# Fitting a nanobody to a helical target

An arginine juts from a helix of the target, and the starting nanobody meets it with hydrogen bonds, a salt bridge and an aromatic ring. The target is a seed-plant protein annotated as angiotensin-converting enzyme 2, or possibly one domain of it.

Target sequence: MENVSAASYVRMVQYLIEKCLVYNMNEQECVAALSKHANIQPVIVATIWKELKKENKDFFKSYLRKMEDMRIVDEDDE

Starting nanobody: QVQLQESGGGLVQAGGSLRLSCAVSGSNFSRYFFGWYRQAPGKQREFVASIGPLGLTFYRDSVKGRFTISRDNAKNTVYLQMNSLKPEDTAVYYCNAFRVPDIPTLEIVEYWGQGTQVTVSS

Predicted starting complex, target first:
């Protein structure tokens, strides 16, 4: 039997990362949110986030450009 | 409740293609994370591919470039396109759906189909 607990944990973290993405969170925000609200180790969130990005380059290219645009607006207040 | 019904399995020669379908009945299709798993005789069930609500995909290394998972929210159907099939792909393929409705508890709501047999002859 595969390590069912570890495999289930990874699937759950992937699911939760996708929920964070709905709220326009970047990697650091996802790590913070899931660490705080779901008690998931930051390194696990970061590792899975990076694997999702690697596997879904077109989605994350558009997503990160959107994040960069929102950050430019925020920096105009300086 | 959600019910999953796989179809599209069968016998195919090595190098051939098959398209598996998973019809999903019930509500909240758009909220579910879907996956395909497979189990060969005498082996443990193993992950093949997954697709999330935003359309993000993930594949086991041995099927990358050959298999494509997709979802059609209008038809409540999940697909697995399998190309360049090899004898080692022979297995029962299972559709899986899950979500985490309550984040503080992290309880998983999960459903499995009955499976569809894929046999790849040399």

Every structure and binding outcome here is computed, not measured. Numbering runs sequentially along each chain and follows no antibody scheme. Mutations are always in the binder, and each variant is built on the best design so far and compared with it.

## 1. Phe33 to Val, Leu54 to Ala, Thr57 to Ser

Phe33 lies against target Gln14 and Tyr15, Leu54 against target Glu18, Leu21, Val22 and Phe59, and Thr57 hydrogen-bonds to target Asn56. What does shrinking all three do to binding?

Prediction: Binding becomes weaker. Val33 keeps only Tyr15, Ala54 keeps only Glu18, and Ser57 holds Asn56 through its backbone alone. Lost hydrophobic packing is a likely cause, though no single mutation can be blamed.

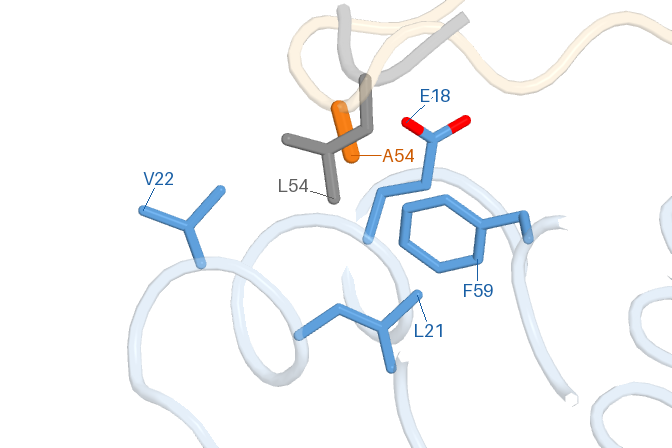
Leu54 to Ala, with the old side chain gray, the new one orange, and target Glu18, Leu21, Val22 and Phe59 blue. Dashes in these pictures mark polar contacts in a single prediction; the discussion ignores those that don't recur across predictions.

## 2. Phe33 to Leu, Gly52 to Arg

Phe33 covers target Gln14 and Tyr15, while Gly52 in CDR2 only grazes target Glu18. True or false: this variant binds less tightly.

Prediction: True, it is expected to bind less tightly. No reliable bound arrangement emerges, so there are no contacts to explain why.

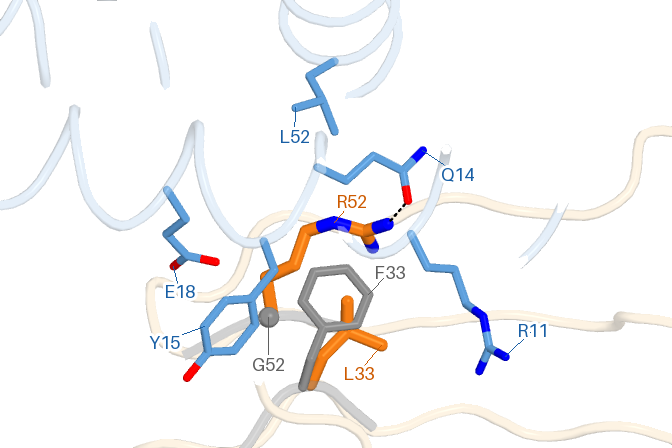
Gly52 to Arg and Phe33 to Leu, near target Gln14, Tyr15, Glu18 and Leu52.

## 3. Gly52 to Met

With no side chain, Gly52 hardly reaches target Glu18. Does methionine here compromise recognition?

Prediction: No, recognition improves greatly, and Met52 is carried forward. It rests against target Gln14, Glu18 and Leu52. Binder Pro53 gains contact with Glu18 as binder Leu56 loses it, and binder Leu106 reaches target Leu16. The flexible, nonpolar side chain probably fills space that glycine leaves empty.

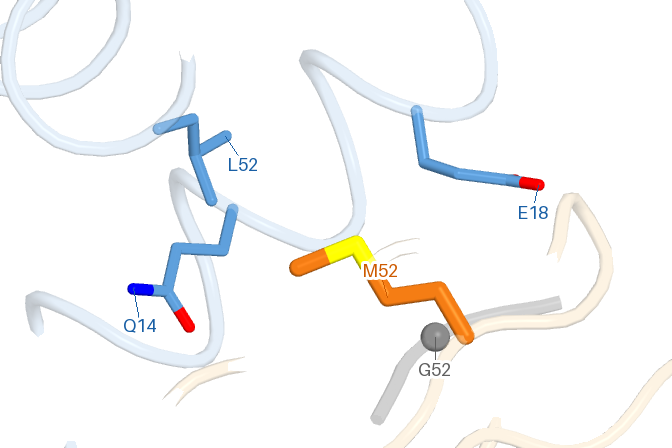
Gly52 to Met, with target Gln14, Glu18 and Leu52.

## 4. Phe98 to Leu

In CDR3, Phe98 sits against target Arg11 and Tyr15. How does leucine affect binding?

Prediction: Binding becomes much weaker. Leu98 only brushes those residues and the binder shifts, with its Tyr37 settling against Arg11 and its Arg99 leaving Tyr15. In this design, the larger ring seems to steady the pose.

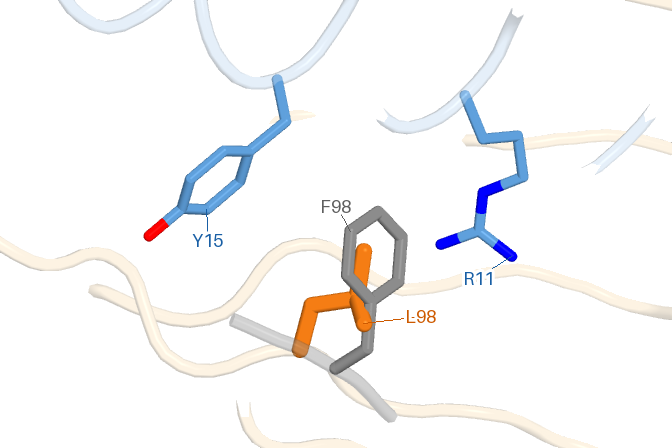
Phe98 to Leu, with target Arg11 and Tyr15.

## 5. Pro53 to Asn, Leu54 to Asp

Both old residues touch target Glu18, and Leu54 also covers target Leu21, Val22 and Phe59. True or false: the polar pair loosens binding.

Prediction: True, binding is far weaker, and the binder cannot be placed with confidence. Burying aspartate's charge on a hydrophobic patch beside a glutamate is probably costly, although losing the rigid proline may contribute.

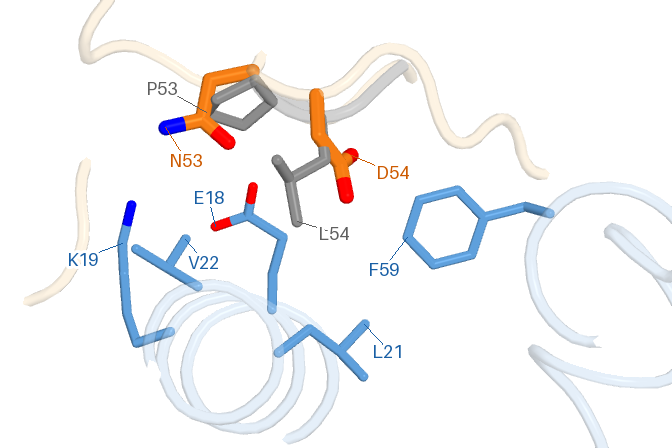
Leu54 to Asp and Pro53 to Asn, laid onto the earlier pose near target Glu18, Leu21, Val22 and Phe59.

## 6. Leu56 to Thr, Val100 to Phe, Leu106 to Lys

Leu56 contacts target Asn56, Phe59 and Phe60. Val100 meets target Met12 and Tyr15, and Leu106 meets target Leu16. Do these mutations compromise recognition?

Prediction: Yes, severely, and no dependable pose remains. Threonine offers less nonpolar surface, phenylalanine adds bulk, and lysine brings charge to a hydrophobic contact. Any of these could be responsible.

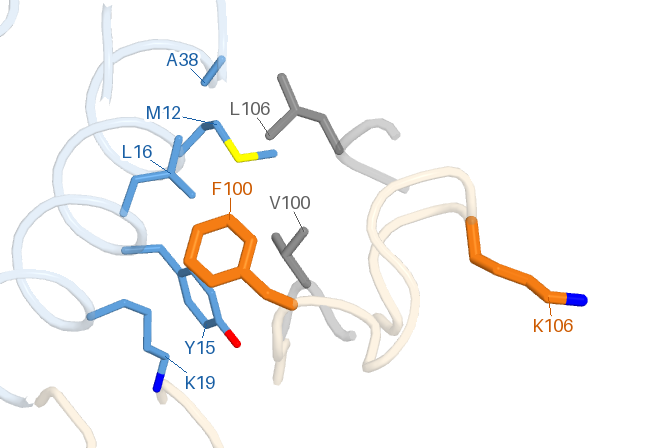
Val100 to Phe and Leu106 to Lys, laid onto the earlier pose near target Met12, Tyr15 and Leu16.

## 7. Phe33 to Arg, Phe98 to Tyr, Leu106 to Lys

Phe33 touches target Gln14, Tyr15 and Glu18, Phe98 touches target Arg11 and Tyr15, and Leu106 touches target Leu16. What happens to binding?

Prediction: It becomes much weaker, and the binder's position is uncertain. Extra positive charge near Arg11 or Leu16 may be unwelcome, but the three effects cannot be separated.

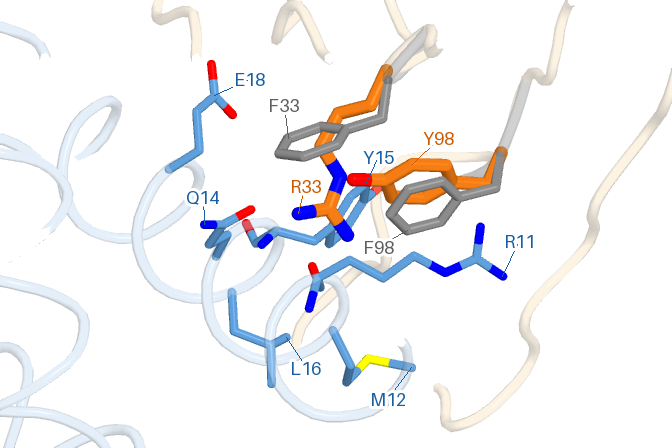
Phe33 to Arg and Phe98 to Tyr, laid onto the earlier pose near target Arg11, Tyr15 and Glu18.

## 8. Arg31 to Leu, Phe33 to Gln, Pro53 to Arg

Arg31 skims target Lys19, Phe33 spans target Gln14, Tyr15 and Glu18, and Pro53 leans on Glu18. True or false: this variant binds less tightly.

Prediction: False; it is expected to bind more tightly, and all three mutations are kept. The Leu31 backbone hydrogen-bonds to Tyr15. Gln33 and Arg53 both touch Tyr15 and hydrogen-bond to Glu18, Arg53 through its backbone. Together these gains appear to outweigh binder Val100 losing its bond to Tyr15 and binder Leu106 leaving target Leu16.

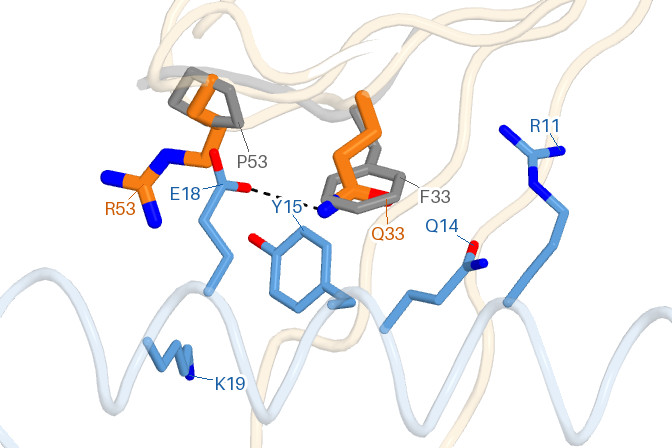
Phe33 to Gln and Pro53 to Arg, with target Gln14, Tyr15 and Glu18.

## 9. Leu54 to Ile

Leu54 nestles among target Glu18, Leu21, Val22 and Phe59. Does its isomer compromise recognition?

Prediction: Yes, recognition suffers. Ile54 keeps the backbone bond to Glu18 and most of the packing, losing only Val22. Branching closer to the backbone may fit less well, though so small a contact change is only a partial explanation.

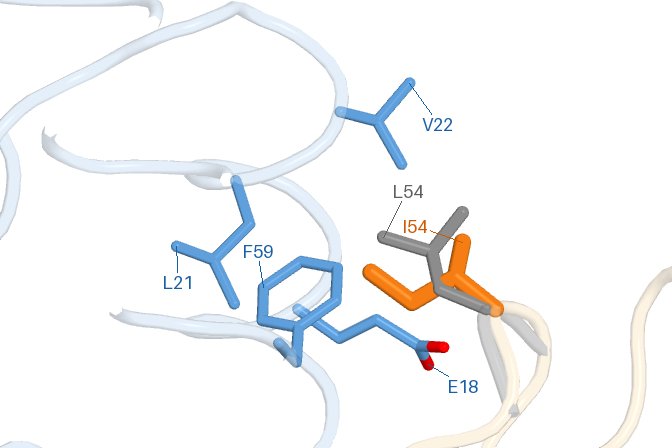
Leu54 to Ile, with target Glu18, Leu21, Val22 and Phe59.

## 10. Met52 to Ser

Met52 lies against target Gln14, Glu18 and Leu52. What does a small polar replacement do?

Prediction: Binding becomes weaker. Ser52 hydrogen-bonds to Glu18, but binder Gln33 stops doing so, and methionine's packing disappears. A new backbone bond from binder Val100 to target Lys19 apparently cannot make up for the emptied space.

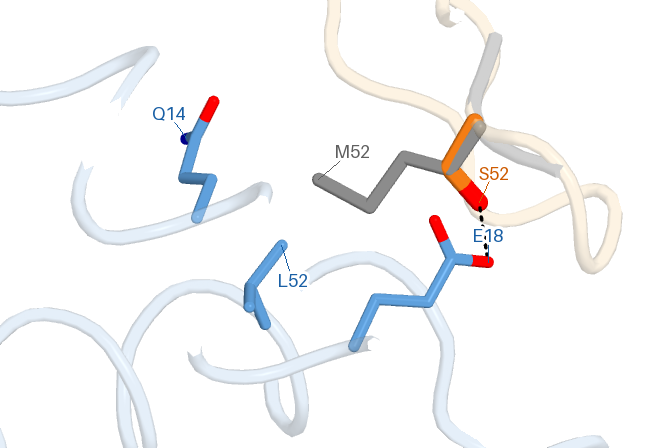
Met52 to Ser, with target Gln14, Glu18 and Leu52.

## 11. Leu56 to Ser, Phe98 to Glu

Leu56 rests on target Asn56, Phe59 and Phe60, and Phe98 on target Arg11 and Met12. True or false: these mutations weaken binding.

Prediction: True, by a large margin, with no trustworthy pose. Glutamate could in principle pair with Arg11, but giving up hydrophobic side chains in both loops probably costs more.

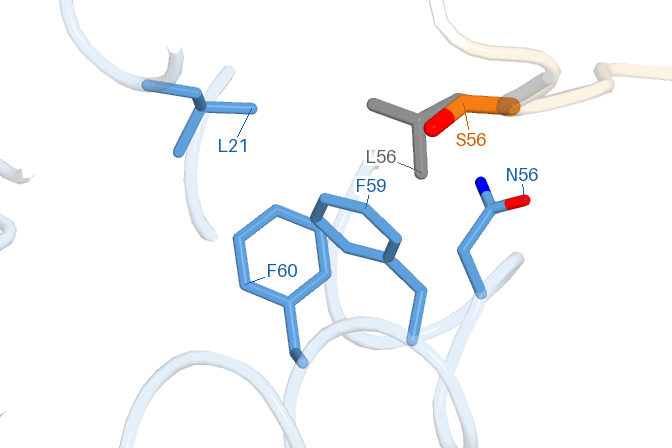
Leu56 to Ser, laid onto the earlier pose near target Asn56, Phe59 and Phe60.

## 12. Arg53 to Gly, Phe98 to Leu

Arg53 lies along target Tyr15 and Glu18, while Phe98 contacts target Arg11 and Met12. Does trimming both compromise recognition?

Prediction: No, recognition improves, and both mutations are carried forward. Gly53 retains the backbone bond to Glu18, and Leu98 fits against Arg11 and Tyr15. Binder Ser50 now touches Arg11, while binder Glu110 trades its salt bridge with Arg11 for a hydrogen bond to target Ser8.

Leu98 alone is strongly disfavored in variant 4, so context seems to matter. Gly53, or the mutations at binder positions 31 and 33, may let it seat differently.

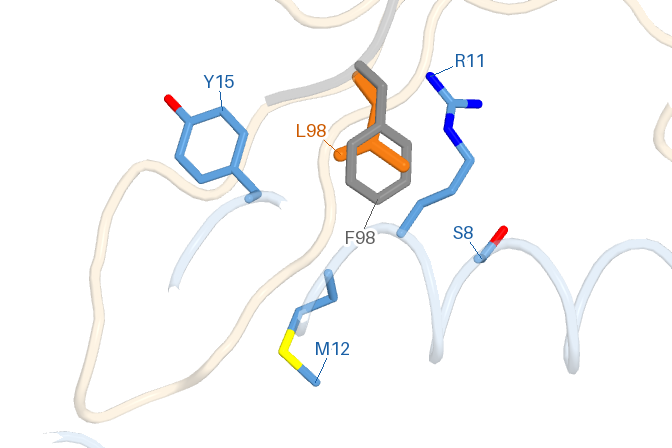
Phe98 to Leu, with target Ser8, Arg11, Met12 and Tyr15.

## 13. Gly35 to Phe, Leu56 to Ser

Gly35 scarcely reaches target Arg11, and Leu56 covers target Asn56, Phe59 and Phe60. What is the consequence for binding?

Prediction: It becomes much weaker, and no convincing complex forms. The new ring may crowd its neighbors, and serine cannot cover the target's phenylalanines as leucine does. Variants 6 and 11 also lose Leu56 and fare badly, but none isolates it.

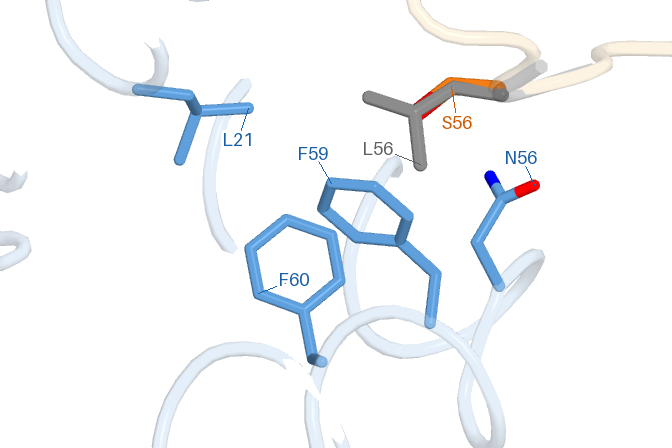
Leu56 to Ser, laid onto the earlier pose near target Leu21, Asn56, Phe59 and Phe60.

## 14. Ile108 to Leu

Ile108 in CDR3 touches target Ser8 and Met12. True or false: the leucine variant binds less tightly.

Prediction: False; binding is roughly equal, and Ile108 stays. Leucine keeps the same partners, suggesting either shape fits. Elsewhere, target Glu2 forms a salt bridge with binder Arg60 but also approaches the like-charged binder Glu46.

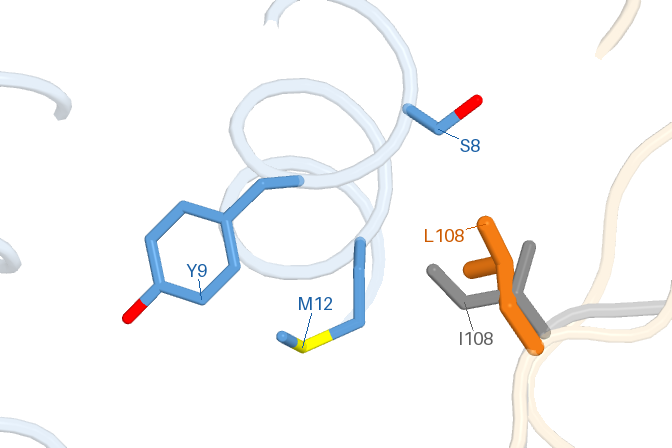
Ile108 to Leu, with target Ser8, Tyr9 and Met12.

## 15. Phe34 to Tyr, Glu110 to Trp

Phe34 makes glancing contact with target Arg11, and Glu110 hydrogen-bonds to target Ser8. Does this pair of mutations compromise recognition?

Prediction: Yes, recognition is compromised. Tyr34 remains marginal, Trp110 lies against Ser8 and Arg11 without the hydrogen bond, and binder Leu31 loses its bond to target Tyr15. The added packing seems not to repay the lost polar contacts.

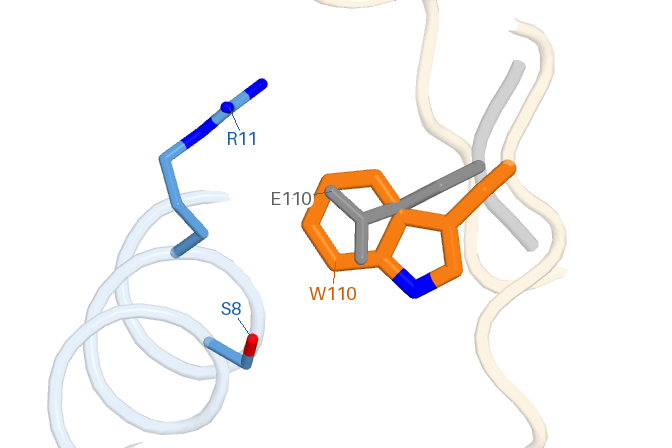
Glu110 to Trp, with target Ser8 and Arg11.

## 16. Gly55 to Ser, Arg99 to Leu

Gly55 grazes target Asn56, and Arg99 leans on target Tyr15. How does binding respond?

Prediction: It is essentially unchanged, and neither mutation is kept. Ser55 just brushes target Glu18, and binder Gln33 moves from Tyr15 to hydrogen-bond with target Arg11. Leu99 still meets Tyr15, so that contact probably needs no charge.

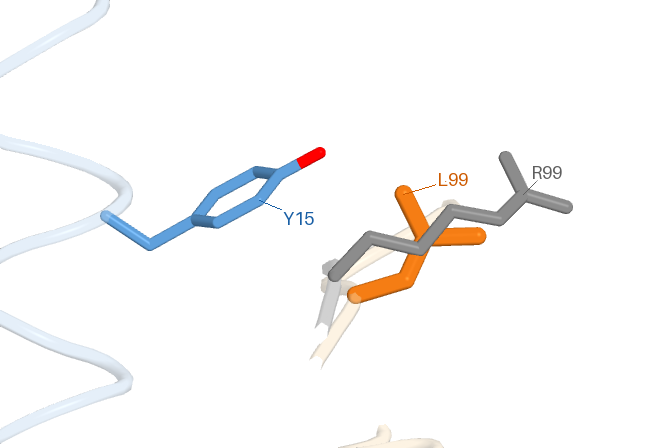
Arg99 to Leu, with target Tyr15.

## 17. Ile108 to Asn

Ile108 offers a nonpolar surface to target Ser8 and Met12. True or false: asparagine loosens binding.

Prediction: False; binding is about equal, and Ile108 again stays. Asn108 hardly reaches Met12, and other CDR3 residues lose contacts with target Met12, Tyr15 and Leu16. A new salt bridge between binder Asp102 and target Lys19 may compensate.

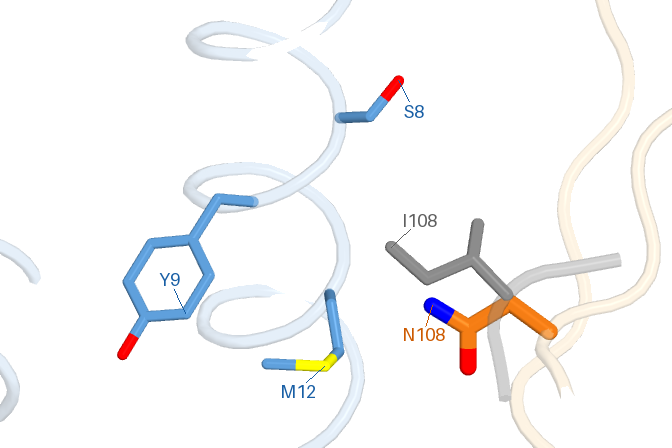
Ile108 to Asn, with target Ser8, Tyr9 and Met12.

## 18. Leu54 to Lys, Leu106 to Arg

Leu54 contacts target Glu18, Leu21 and Phe59, while Leu106 contacts target Met12, Ala38 and Ile40. Do positive charges here compromise recognition?

Prediction: Yes, greatly. Lys54 stays on Glu18 without forming a salt bridge and loses Leu21 and Phe59, while Arg106 loses Ile40. Charged ends probably suit these hydrophobic patches poorly, though each mutation's share is unknown.

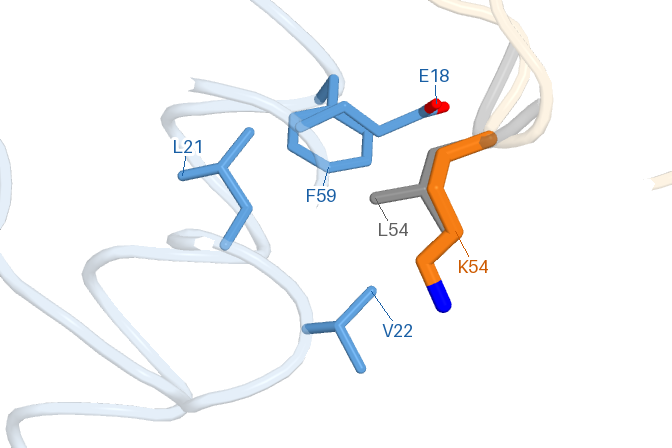
Leu54 to Lys, with target Glu18, Leu21, Val22 and Phe59.

## What this target wants from a binder

The best design overall is variant 12, predicted to bind far better than the start. Its net mutations are Arg31 to Leu, Phe33 to Gln, Gly52 to Met, Pro53 to Gly and Phe98 to Leu.

Final nanobody: QVQLQESGGGLVQAGGSLRLSCAVSGSNFSLYQFGWYRQAPGKQREFVASIMGLGLTFYRDSVKGRFTISRDNAKNTVYLQMNSLKPEDTAVYYCNALRVPDIPTLEIVEYWGQGTQVTVSS

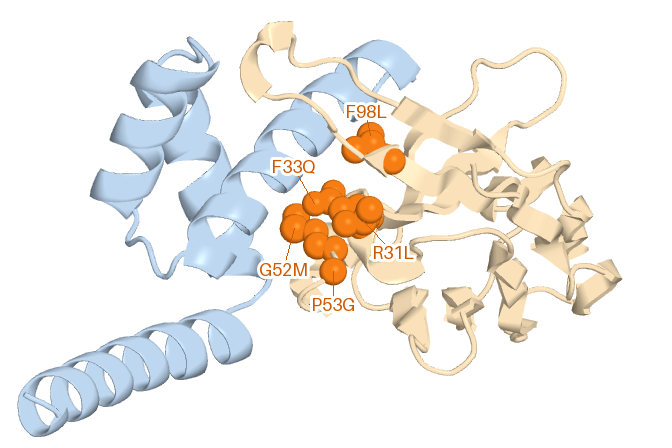
The final complex, with the target pale blue, the binder pale orange, and side chains that differ from the start as orange spheres.

The predictions favor a hydrophobic CDR2. Methionine at binder position 52, reaching target Gln14, Glu18 and Leu52, gives the clearest single gain. Binder Leu54 and Leu56 cover target Leu21, Phe59 and Phe60, and even isoleucine falls short at 54.

Around this core, the predictions favor hydrogen bonds: to target Glu18 from binder Gln33 and the CDR2 backbone, to target Arg11 from binder Tyr37 and Asn96, and to target Ser8 from binder Glu110. In CDR3, nonpolar side chains at 98, 100 and 106 cover the surface around target Met12 and Tyr15, with the choice at 98 depending on the rest of the design. Binder positions 55, 99 and 108 tolerate the replacements tried.

The modelled results argue against small side chains at 52, charge at 54 or 106, and small polar residues at 56, although the last two warnings rest on combined mutations.